# Fitting an antibody to an RTX toxin-activating acyltransferase

How can antibody loops cover a surface where oily side chains lie among charged and polar ones? Burying the former is favorable, but burying the latter without partners is costly. That is the problem at this site on the RTX toxin-activating lysine-acyltransferase from Saccharospirillaceae.

Target: MNTDINSPLAPVPVPQNGQLNLFVALGIVTDLCINHGDYHQLSIEKLIARVLPALQAGQVHIVFDPQSRPLGFASWVLADDNLHAQLTQTPSLAVINNASSVNNMDASNQENQYLWFVDLITPFSSPLPMFHSLKERFAGFSDAWALAGNNTEAADQPRRIW

Starting antibody Fv: VH: EVQLVQSGAEVKKPGESLRISCKGSGYTFTYSLIEWVRQMPGKGLEWMGDISPSRSYKNYSPSFQGHVTISADKSISTAYLQWSSLKASDTAMYYCARSSGGWGIGFEYWGQGTLVTVSS VL: DIVMTQTPLSLPVTPGEPASISCKSSQSVSDKSDIDQILTWYLQKPGQSPQLLIYWHSNLYSGVPDRFSGSGSGTDFTLKISRVEAEDVGVYYCQNHHGYTFTFGQGTKLEIK

Structure prediction before any mutation:
């Protein structure tokens, strides 16, 4: 077995219509984060704590260019009325994390659900193709919000995406 | 603190090649895109294209595709704009600018410009 | 192709009075939402490089005075200055960010009369 430390890493194959396995998705997300001016400063422990729960929950959307190269990713949560009101007043990751640890807001609950993007990362290109892809994926939501500054700034203002 | 410093003014003849440069400092060069903008004498701004220095991913305006080459050398934090054969119509001020990733903040920091004059 | 049309092209203003600049994108083939086109405003003062004023339609860039504001959606956007000051003289450009590309408006020259 030969591990060639000096060889360039091979491009990761991108499934045409399939789901990525967890390790491939983690590798893609990590590579996007280490090339991002704010996210690259996270320790390995903090980076994994930031992205792995969303990956395991299937709450990550990865965008690719026409040549199937990873360009960016978004992570998201669905908020109930109470969490949405809290985020509108105090848009922070801590508010989301506290709500997630107390409430499991998944699944068959048909109450109001508000789409909030937690991470929005495009280190190599314009974010607009990612926003277009997200709008298509979340066509059932007339509105979507995000934490401004991708959770690296304290007391950010919420941003409406659409 | 963030600075983009461009190479000096150029006077050239039609048919000559030219490469102008844009050196970034005060930030990690590979974490942002470098944008190129033309301003012809007495005219407005025109976006030419950009590059992600991290991966050399490039986008060109359709008006400039095939007419210029954008490149970068991340080891010296420098982006380049290059012509293989200049035309008189290439006479203009050329700016580089840094755009942030993520939220589409636009072109936050601009170089001082490089005046290119192409005449017989 | 997207064309950005600014009106007016020349805007003489008395100091202390408001100013308003319109920026409209051409009727594109796009039927998509407001996120397909993101609008940004720049000021180029005489003899200087452009400087960022407003991004993503209405967000004021750090250090820009709050007398500047942006509004609009879809294809119609407006930059307003509540009270023009002498330092506001220059050419104002809107910029449409769409897909991987950008398109500038032709510019609006603001001048003191």

All structures and binding outcomes here are computed, not observed. Numbering runs sequentially along each chain, and the starting design is the first running best.

## Mutant 1

Problem: What follows from isoleucine in place of heavy-chain Leu33 (CDR-H1), arginine in place of light-chain Lys32 and valine in place of light-chain Ile35 (both CDR-L1)?

Solution: By the model, this mutant is less likely to bind. Valine keeps target Lys135 but loses Phe131, Ile161 and Trp162. The new isoleucine adds target Phe124, while arginine only grazes Glu136. Lost hydrophobic contact may contribute.

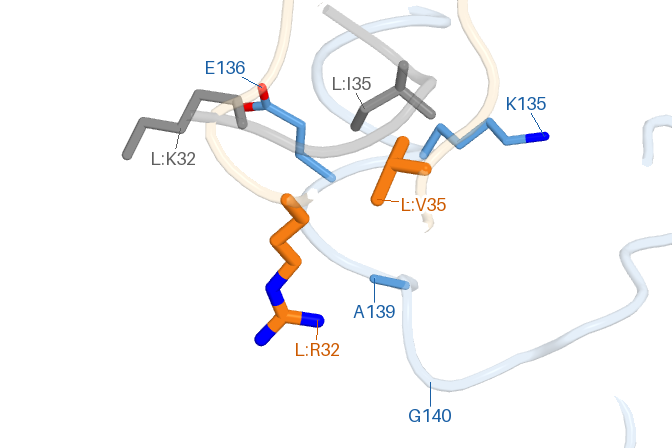
Light-chain Val35 and Arg32 near target Lys135 and Glu136, with old side chains gray, new ones orange and target residues blue. These views use one predicted model apiece and draw its polar contacts as dashes; only those that persist from model to model count as bonds in the text.

## Mutant 2

Problem: What about valine in place of light-chain Ile35 and arginine in place of light-chain Tyr100 (CDR-L3)?

Solution: Predicted binding is about unchanged. Valine sheds the same contacts, and arginine keeps target Pro129 but not Leu71 or Ser125. Valine alone therefore seems insufficient to explain the previous decline.

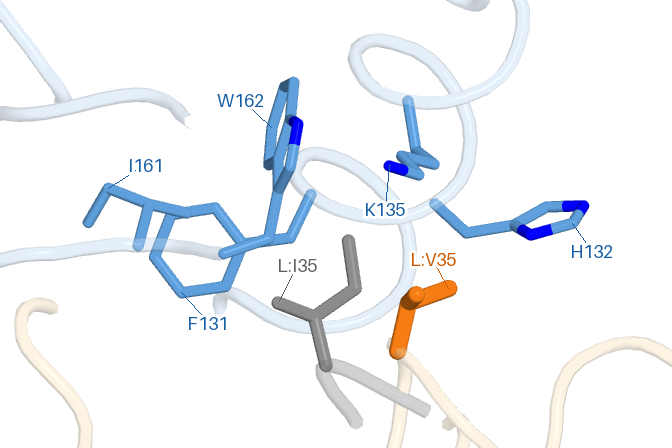
Light-chain Val35 with target Phe131, Lys135, Ile161 and Trp162.

## Mutant 3

Problem: How does aspartate fare in place of both heavy-chain Thr30 (CDR-H1) and light-chain Tyr55 (framework)?

Solution: The model finds binding about as likely. Both positions are peripheral: the first loses a faint touch on target Asn35, and the second still only brushes Arg159, forming no salt bridge.

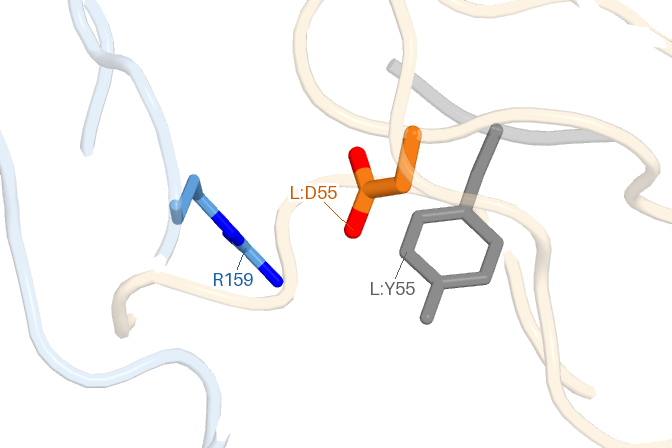
Light-chain Asp55 with target Arg159.

## Mutant 4

Problem: What happens in heavy-chain CDR-H3 with isoleucine in place of Gly102 and serine in place of Trp103?

Solution: Binding becomes far less likely, by the model, and no reliable pose emerges. Tryptophan lies against target Leu120, Ala146, Asn150, Arg159 and Ile161, a surface serine is too small to cover. Isoleucine may also crowd the loop.

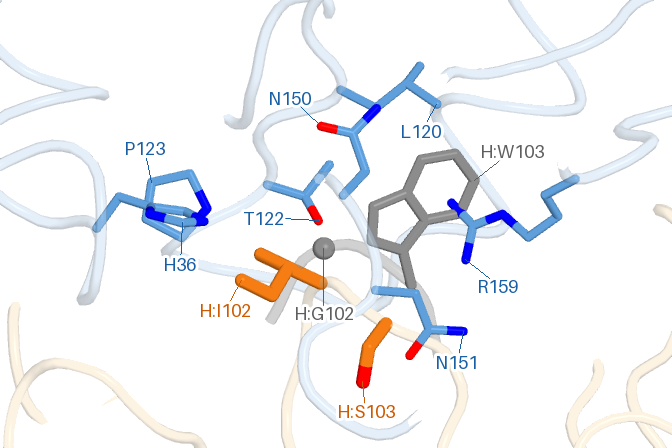
Heavy-chain Ser103 and Ile102 with target Leu120, Asn150 and Arg159.

## Mutant 5

Problem: What comes of asparagine in place of heavy-chain Tyr31 (CDR-H1), serine in place of heavy-chain Leu33 and aspartate in place of light-chain Ser33 (CDR-L1)?

Solution: This mutant is far less likely to bind, by the model, which cannot place it confidently. Tyrosine covers target Asn35 to Gly37 and His40, and leucine meets Ser125; smaller polar replacements plausibly surrender that packing. The light-chain serine only skims target Lys135.

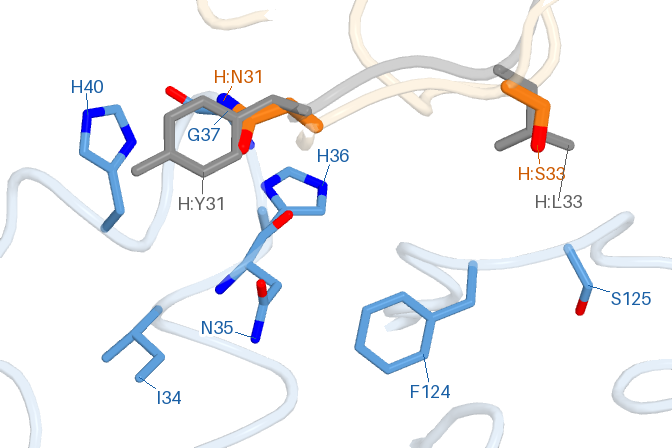
Heavy-chain Asn31 and Ser33 overlaid on the earlier pose, near target Asn35, His40 and Ser125.

## Mutant 6

Problem: What about glutamine in place of heavy-chain Gly101 (CDR-H3), methionine in place of heavy-chain Trp103 and leucine in place of light-chain Trp56 (CDR-L2)?

Solution: The modelled chance of binding falls. Glutamine reaches target Pro123, but methionine loses Leu120, Ala146 and Ile161, and leucine retains only Phe131. Broad rings appear to cover this patch better than aliphatic chains.

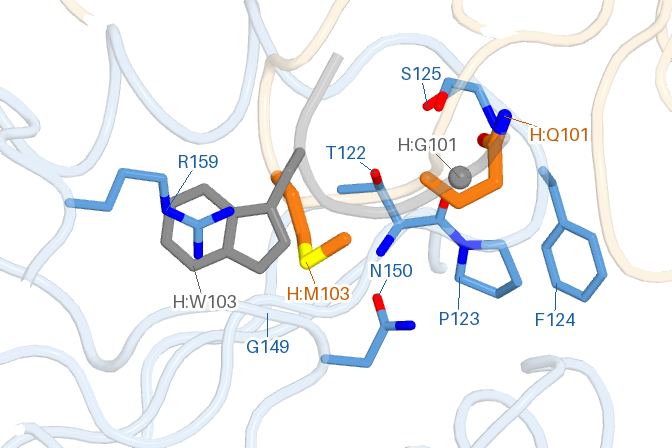
Heavy-chain Met103 and Gln101 with target Pro123, Asn150 and Arg159.

## Mutant 7

Problem: What follows from aspartate in place of light-chain Asn59 (CDR-L2) and leucine in place of light-chain Gly99 (CDR-L3)?

Solution: More likely to bind, by the model, this becomes the running best. Where asparagine has no steady partner, aspartate forms a salt bridge with target Arg159. Leucine preserves the backbone hydrogen bond to target Ser126 and adds packing against Pro129 and His132. Either substitution could be responsible.

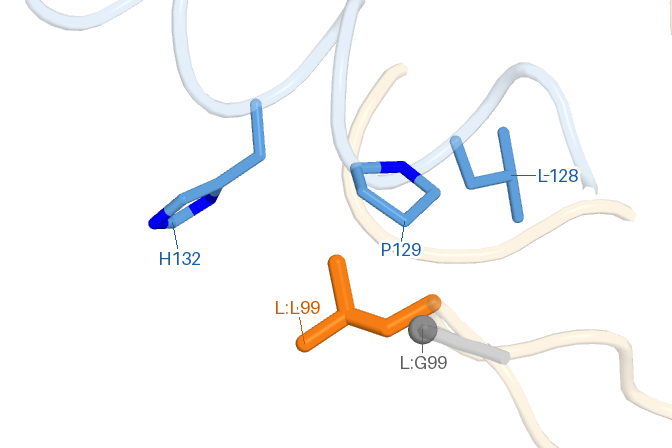
Light-chain Leu99 with target Pro129 and His132.

## Mutant 8

Problem: What happens with arginine in place of both heavy-chain Leu33 and light-chain Trp56, and glutamate in place of heavy-chain Gly102?

Solution: The model rates binding less likely. Light-chain Arg56 trades packing on target Phe131 and Arg159 for probable repulsion from the latter. Heavy-chain Arg33 adds target Ser126 and glutamate grazes Arg159, but heavy-chain Trp103 loses target Leu120 and Ala146.

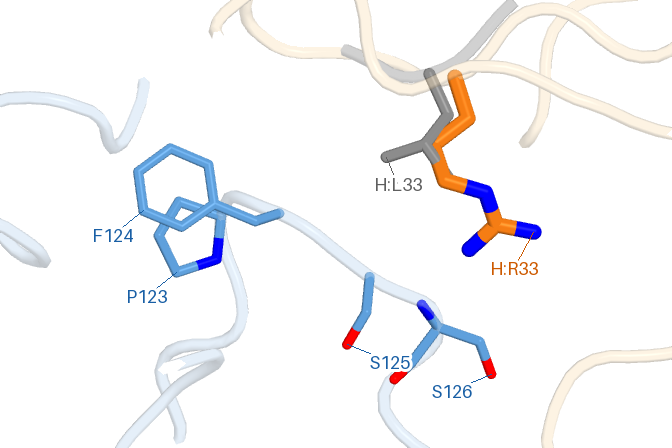
Heavy-chain Arg33 with target Ser125 and Ser126.

## Mutant 9

Problem: How does heavy-chain CDR-H2 take threonine in place of Ser52 and tyrosine in place of Arg55?

Solution: Binding is far less likely, by the model. Both still contact target Phe124, and threonine adds a hydrogen bond to its backbone. However, arginine's salt bridge with target Asp31 becomes a hydrogen bond from neutral tyrosine, suggesting that charge matters here.

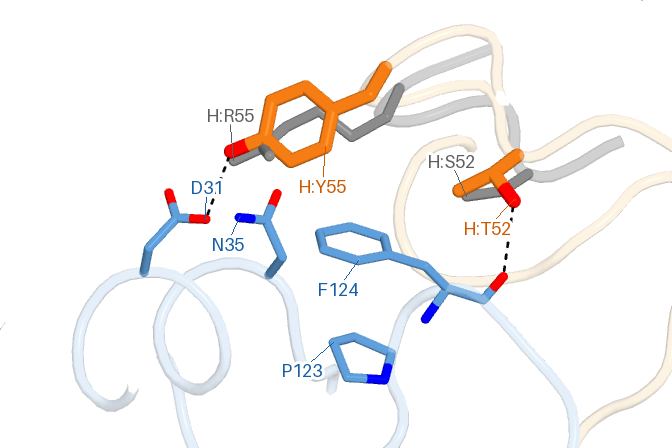
Heavy-chain Tyr55 and Thr52 with target Asp31 and Phe124.

## Mutant 10

Problem: What comes of leucine in place of heavy-chain Ser99 (CDR-H3) and isoleucine in place of light-chain Asp34 (CDR-L1)?

Solution: The model finds this mutant more likely to bind, and both substitutions join the running best. Neither old residue has steady target contact, whereas leucine rests on target Ser126 and isoleucine brushes Ile161. Added nonpolar contact may outweigh hydrogen bonds lost elsewhere.

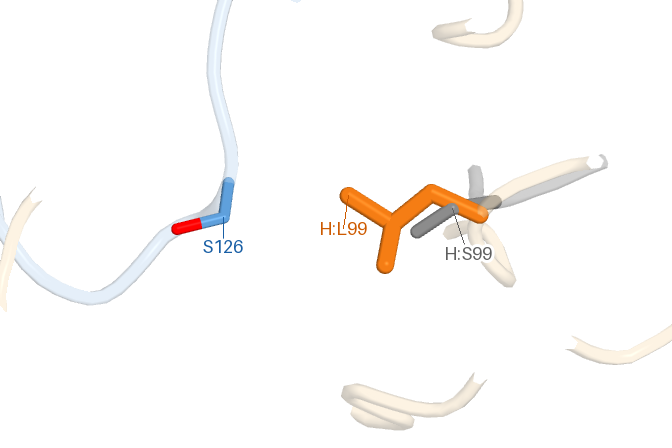
Heavy-chain Leu99 with target Ser126.

## Mutant 11

Problem: What about threonine in place of both heavy-chain Lys58 (CDR-H2) and light-chain His57 (CDR-L2), with valine in place of light-chain Ile38 (CDR-L1)?

Solution: The predicted likelihood of binding holds steady. Neither threonine position engages the target before or after, and valine preserves isoleucine's hydrophobic contact with target Leu128.

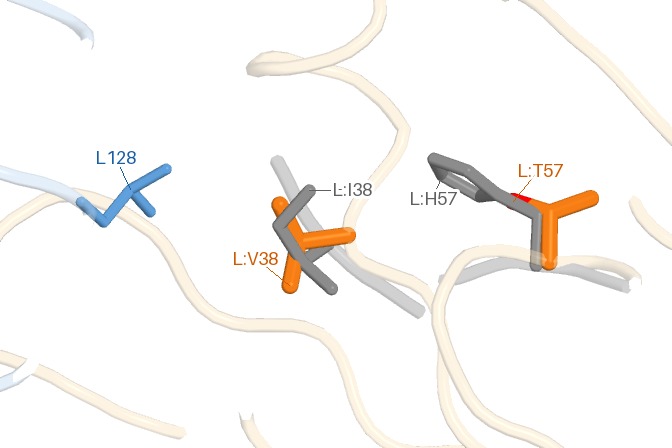
Light-chain Val38 and Thr57 with target Leu128.

## Mutant 12

Problem: What follows from leucine in place of heavy-chain Tyr31, glutamate in place of heavy-chain Arg55 and methionine in place of light-chain His97 (CDR-L3)?

Solution: By the model, binding is far less likely. The pose shifts, and glutamate, sharing target Asp31's charge, loses both that partner and Phe124. Leucine gives up target Gly37 and His40, and methionine loses the hydrogen bond to Ser126. Charge reversal is a plausible cause among several.

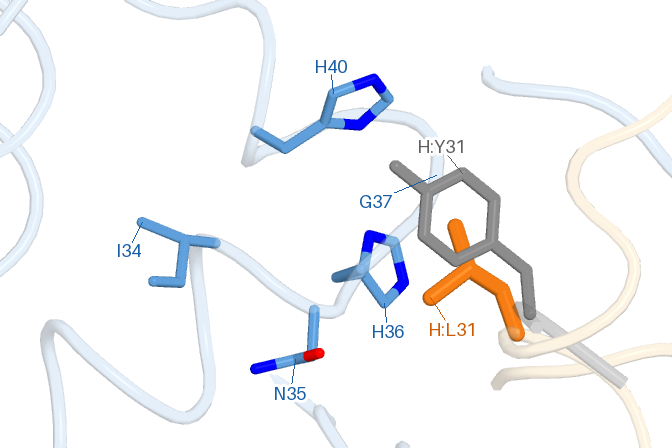
Heavy-chain Leu31 with target Asn35, His36 and His40.

## Mutant 13

Problem: What happens with aspartate in place of heavy-chain Gly102 and isoleucine in place of light-chain Leu39 (CDR-L1)?

Solution: This mutant is about as likely to bind, by the model. Glycine skims target Pro127, whereas aspartate hydrogen-bonds to Asn150, perhaps just repaying the cost of shedding water. Light-chain position 39 stays out of contact.

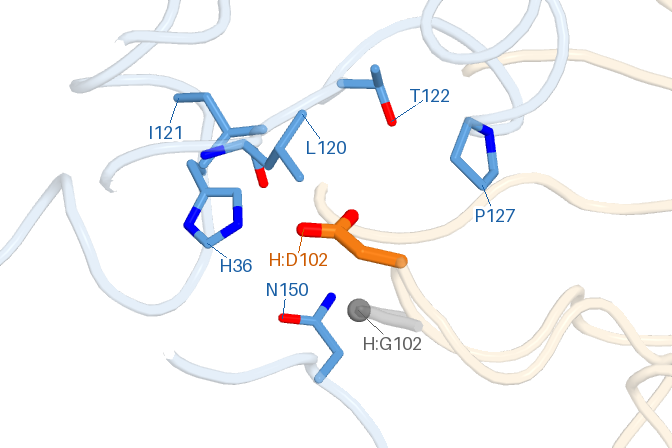
Heavy-chain Asp102 with target Pro127 and Asn150.

## Mutant 14

Problem: What about arginine in place of heavy-chain Ser52 and tyrosine in place of heavy-chain Ser54 (both CDR-H2)?

Solution: The model makes binding far less likely and yields no trustworthy pose. Both serines sit against target Phe124, and heavy-chain Ser54 hydrogen-bonds to target Asn35. Bulky replacements probably lack room.

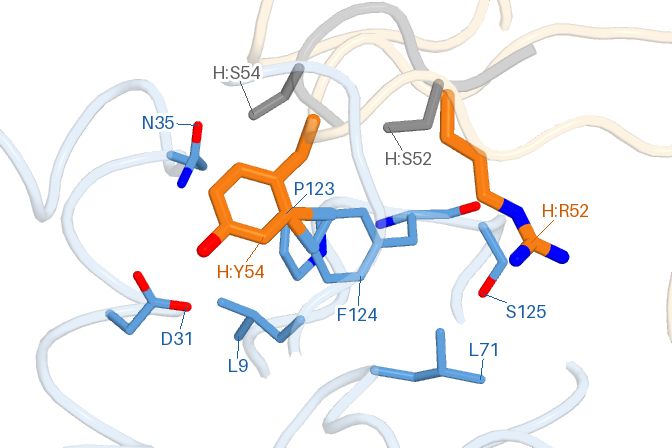
Heavy-chain Arg52 and Tyr54 with target Asn35 and Phe124.

## Mutant 15

Problem: What comes of tyrosine in place of heavy-chain Trp103, phenylalanine in place of light-chain Leu99 and alanine in place of light-chain Tyr100?

Solution: Binding is less likely, by the model. The new tyrosine keeps most of tryptophan's contacts and hydrogen-bonds to target Ala148's backbone, but loses Ile161. Phenylalanine retains target His132, while alanine abandons Pro66, Leu71 and Pro129. Either loss could matter.

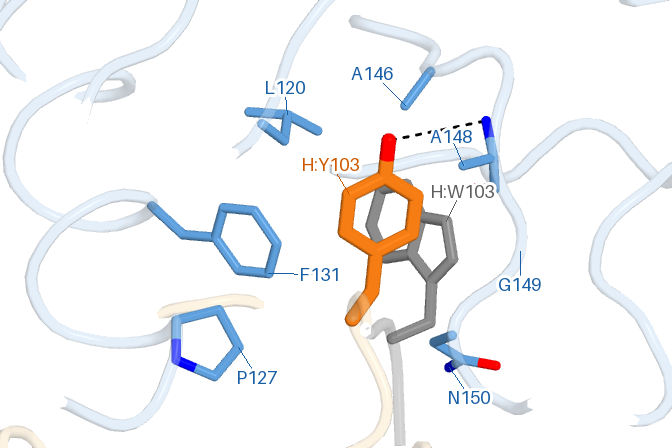
Heavy-chain Tyr103 with target Leu120, Phe131 and Ala148.

## Mutant 16

Problem: What follows from phenylalanine in place of heavy-chain Tyr31, alanine in place of heavy-chain Gly106 (CDR-H3) and asparagine in place of light-chain Gln37 (CDR-L1)?

Solution: This mutant is more likely to bind, by the model, and becomes the running best. Phenylalanine keeps tyrosine's packing without its hydrogen bond to target His40. Asparagine gains a hydrogen bond to target Arg160's backbone, while alanine makes no steady contact. The pose shifts, and heavy-chain Trp103 leaves target Arg159 for Phe117 and Leu134, so credit is hard to assign.

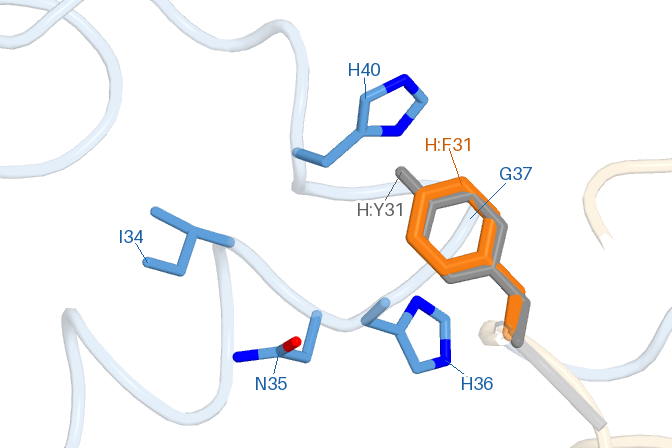
Heavy-chain Phe31 with target Asn35, His36, Gly37 and His40.

## What the target wants

The best design combines the substitutions of mutants 7, 10 and 16. By the model, it is far more likely to bind than the start, with a confidently predicted interface.

Final design: VH: EVQLVQSGAEVKKPGESLRISCKGSGYTFTFSLIEWVRQMPGKGLEWMGDISPSRSYKNYSPSFQGHVTISADKSISTAYLQWSSLKASDTAMYYCARLSGGWGIAFEYWGQGTLVTVSS VL: DIVMTQTPLSLPVTPGEPASISCKSSQSVSDKSIIDNILTWYLQKPGQSPQLLIYWHSDLYSGVPDRFSGSGSGTDFTLKISRVEAEDVGVYYCQNHHLYTFTFGQGTKLEIK

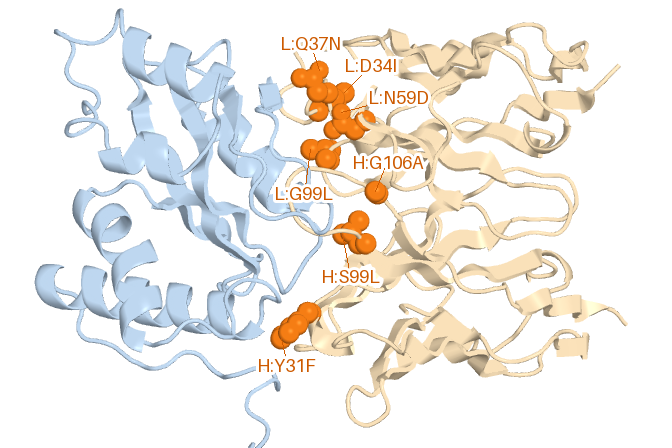
The final complex, with the target pale blue, the binder pale orange and changed side chains as orange spheres.

Although no substitution is tested alone, the predictions favor tryptophan at heavy-chain 103, against the hydrophobic patch around target Leu120, Phe131 and Ile161, with light-chain Trp56 also covering Ile161. They favor an aromatic ring at heavy-chain 31, over target Asn35 to His40, and small residues at heavy-chain 52 and 54, beside target Phe124.

Favored designs also pair opposite charges: heavy-chain Arg55 with target Asp31, and light-chain Asp59 with target Arg159. Leucine at position 99 of each chain and light-chain Asn37 accompany predicted gains. The predictions argue against shrinking the aromatic anchors, crowding target Phe124, removing the positive charge facing target Asp31 or placing one beside target Arg159.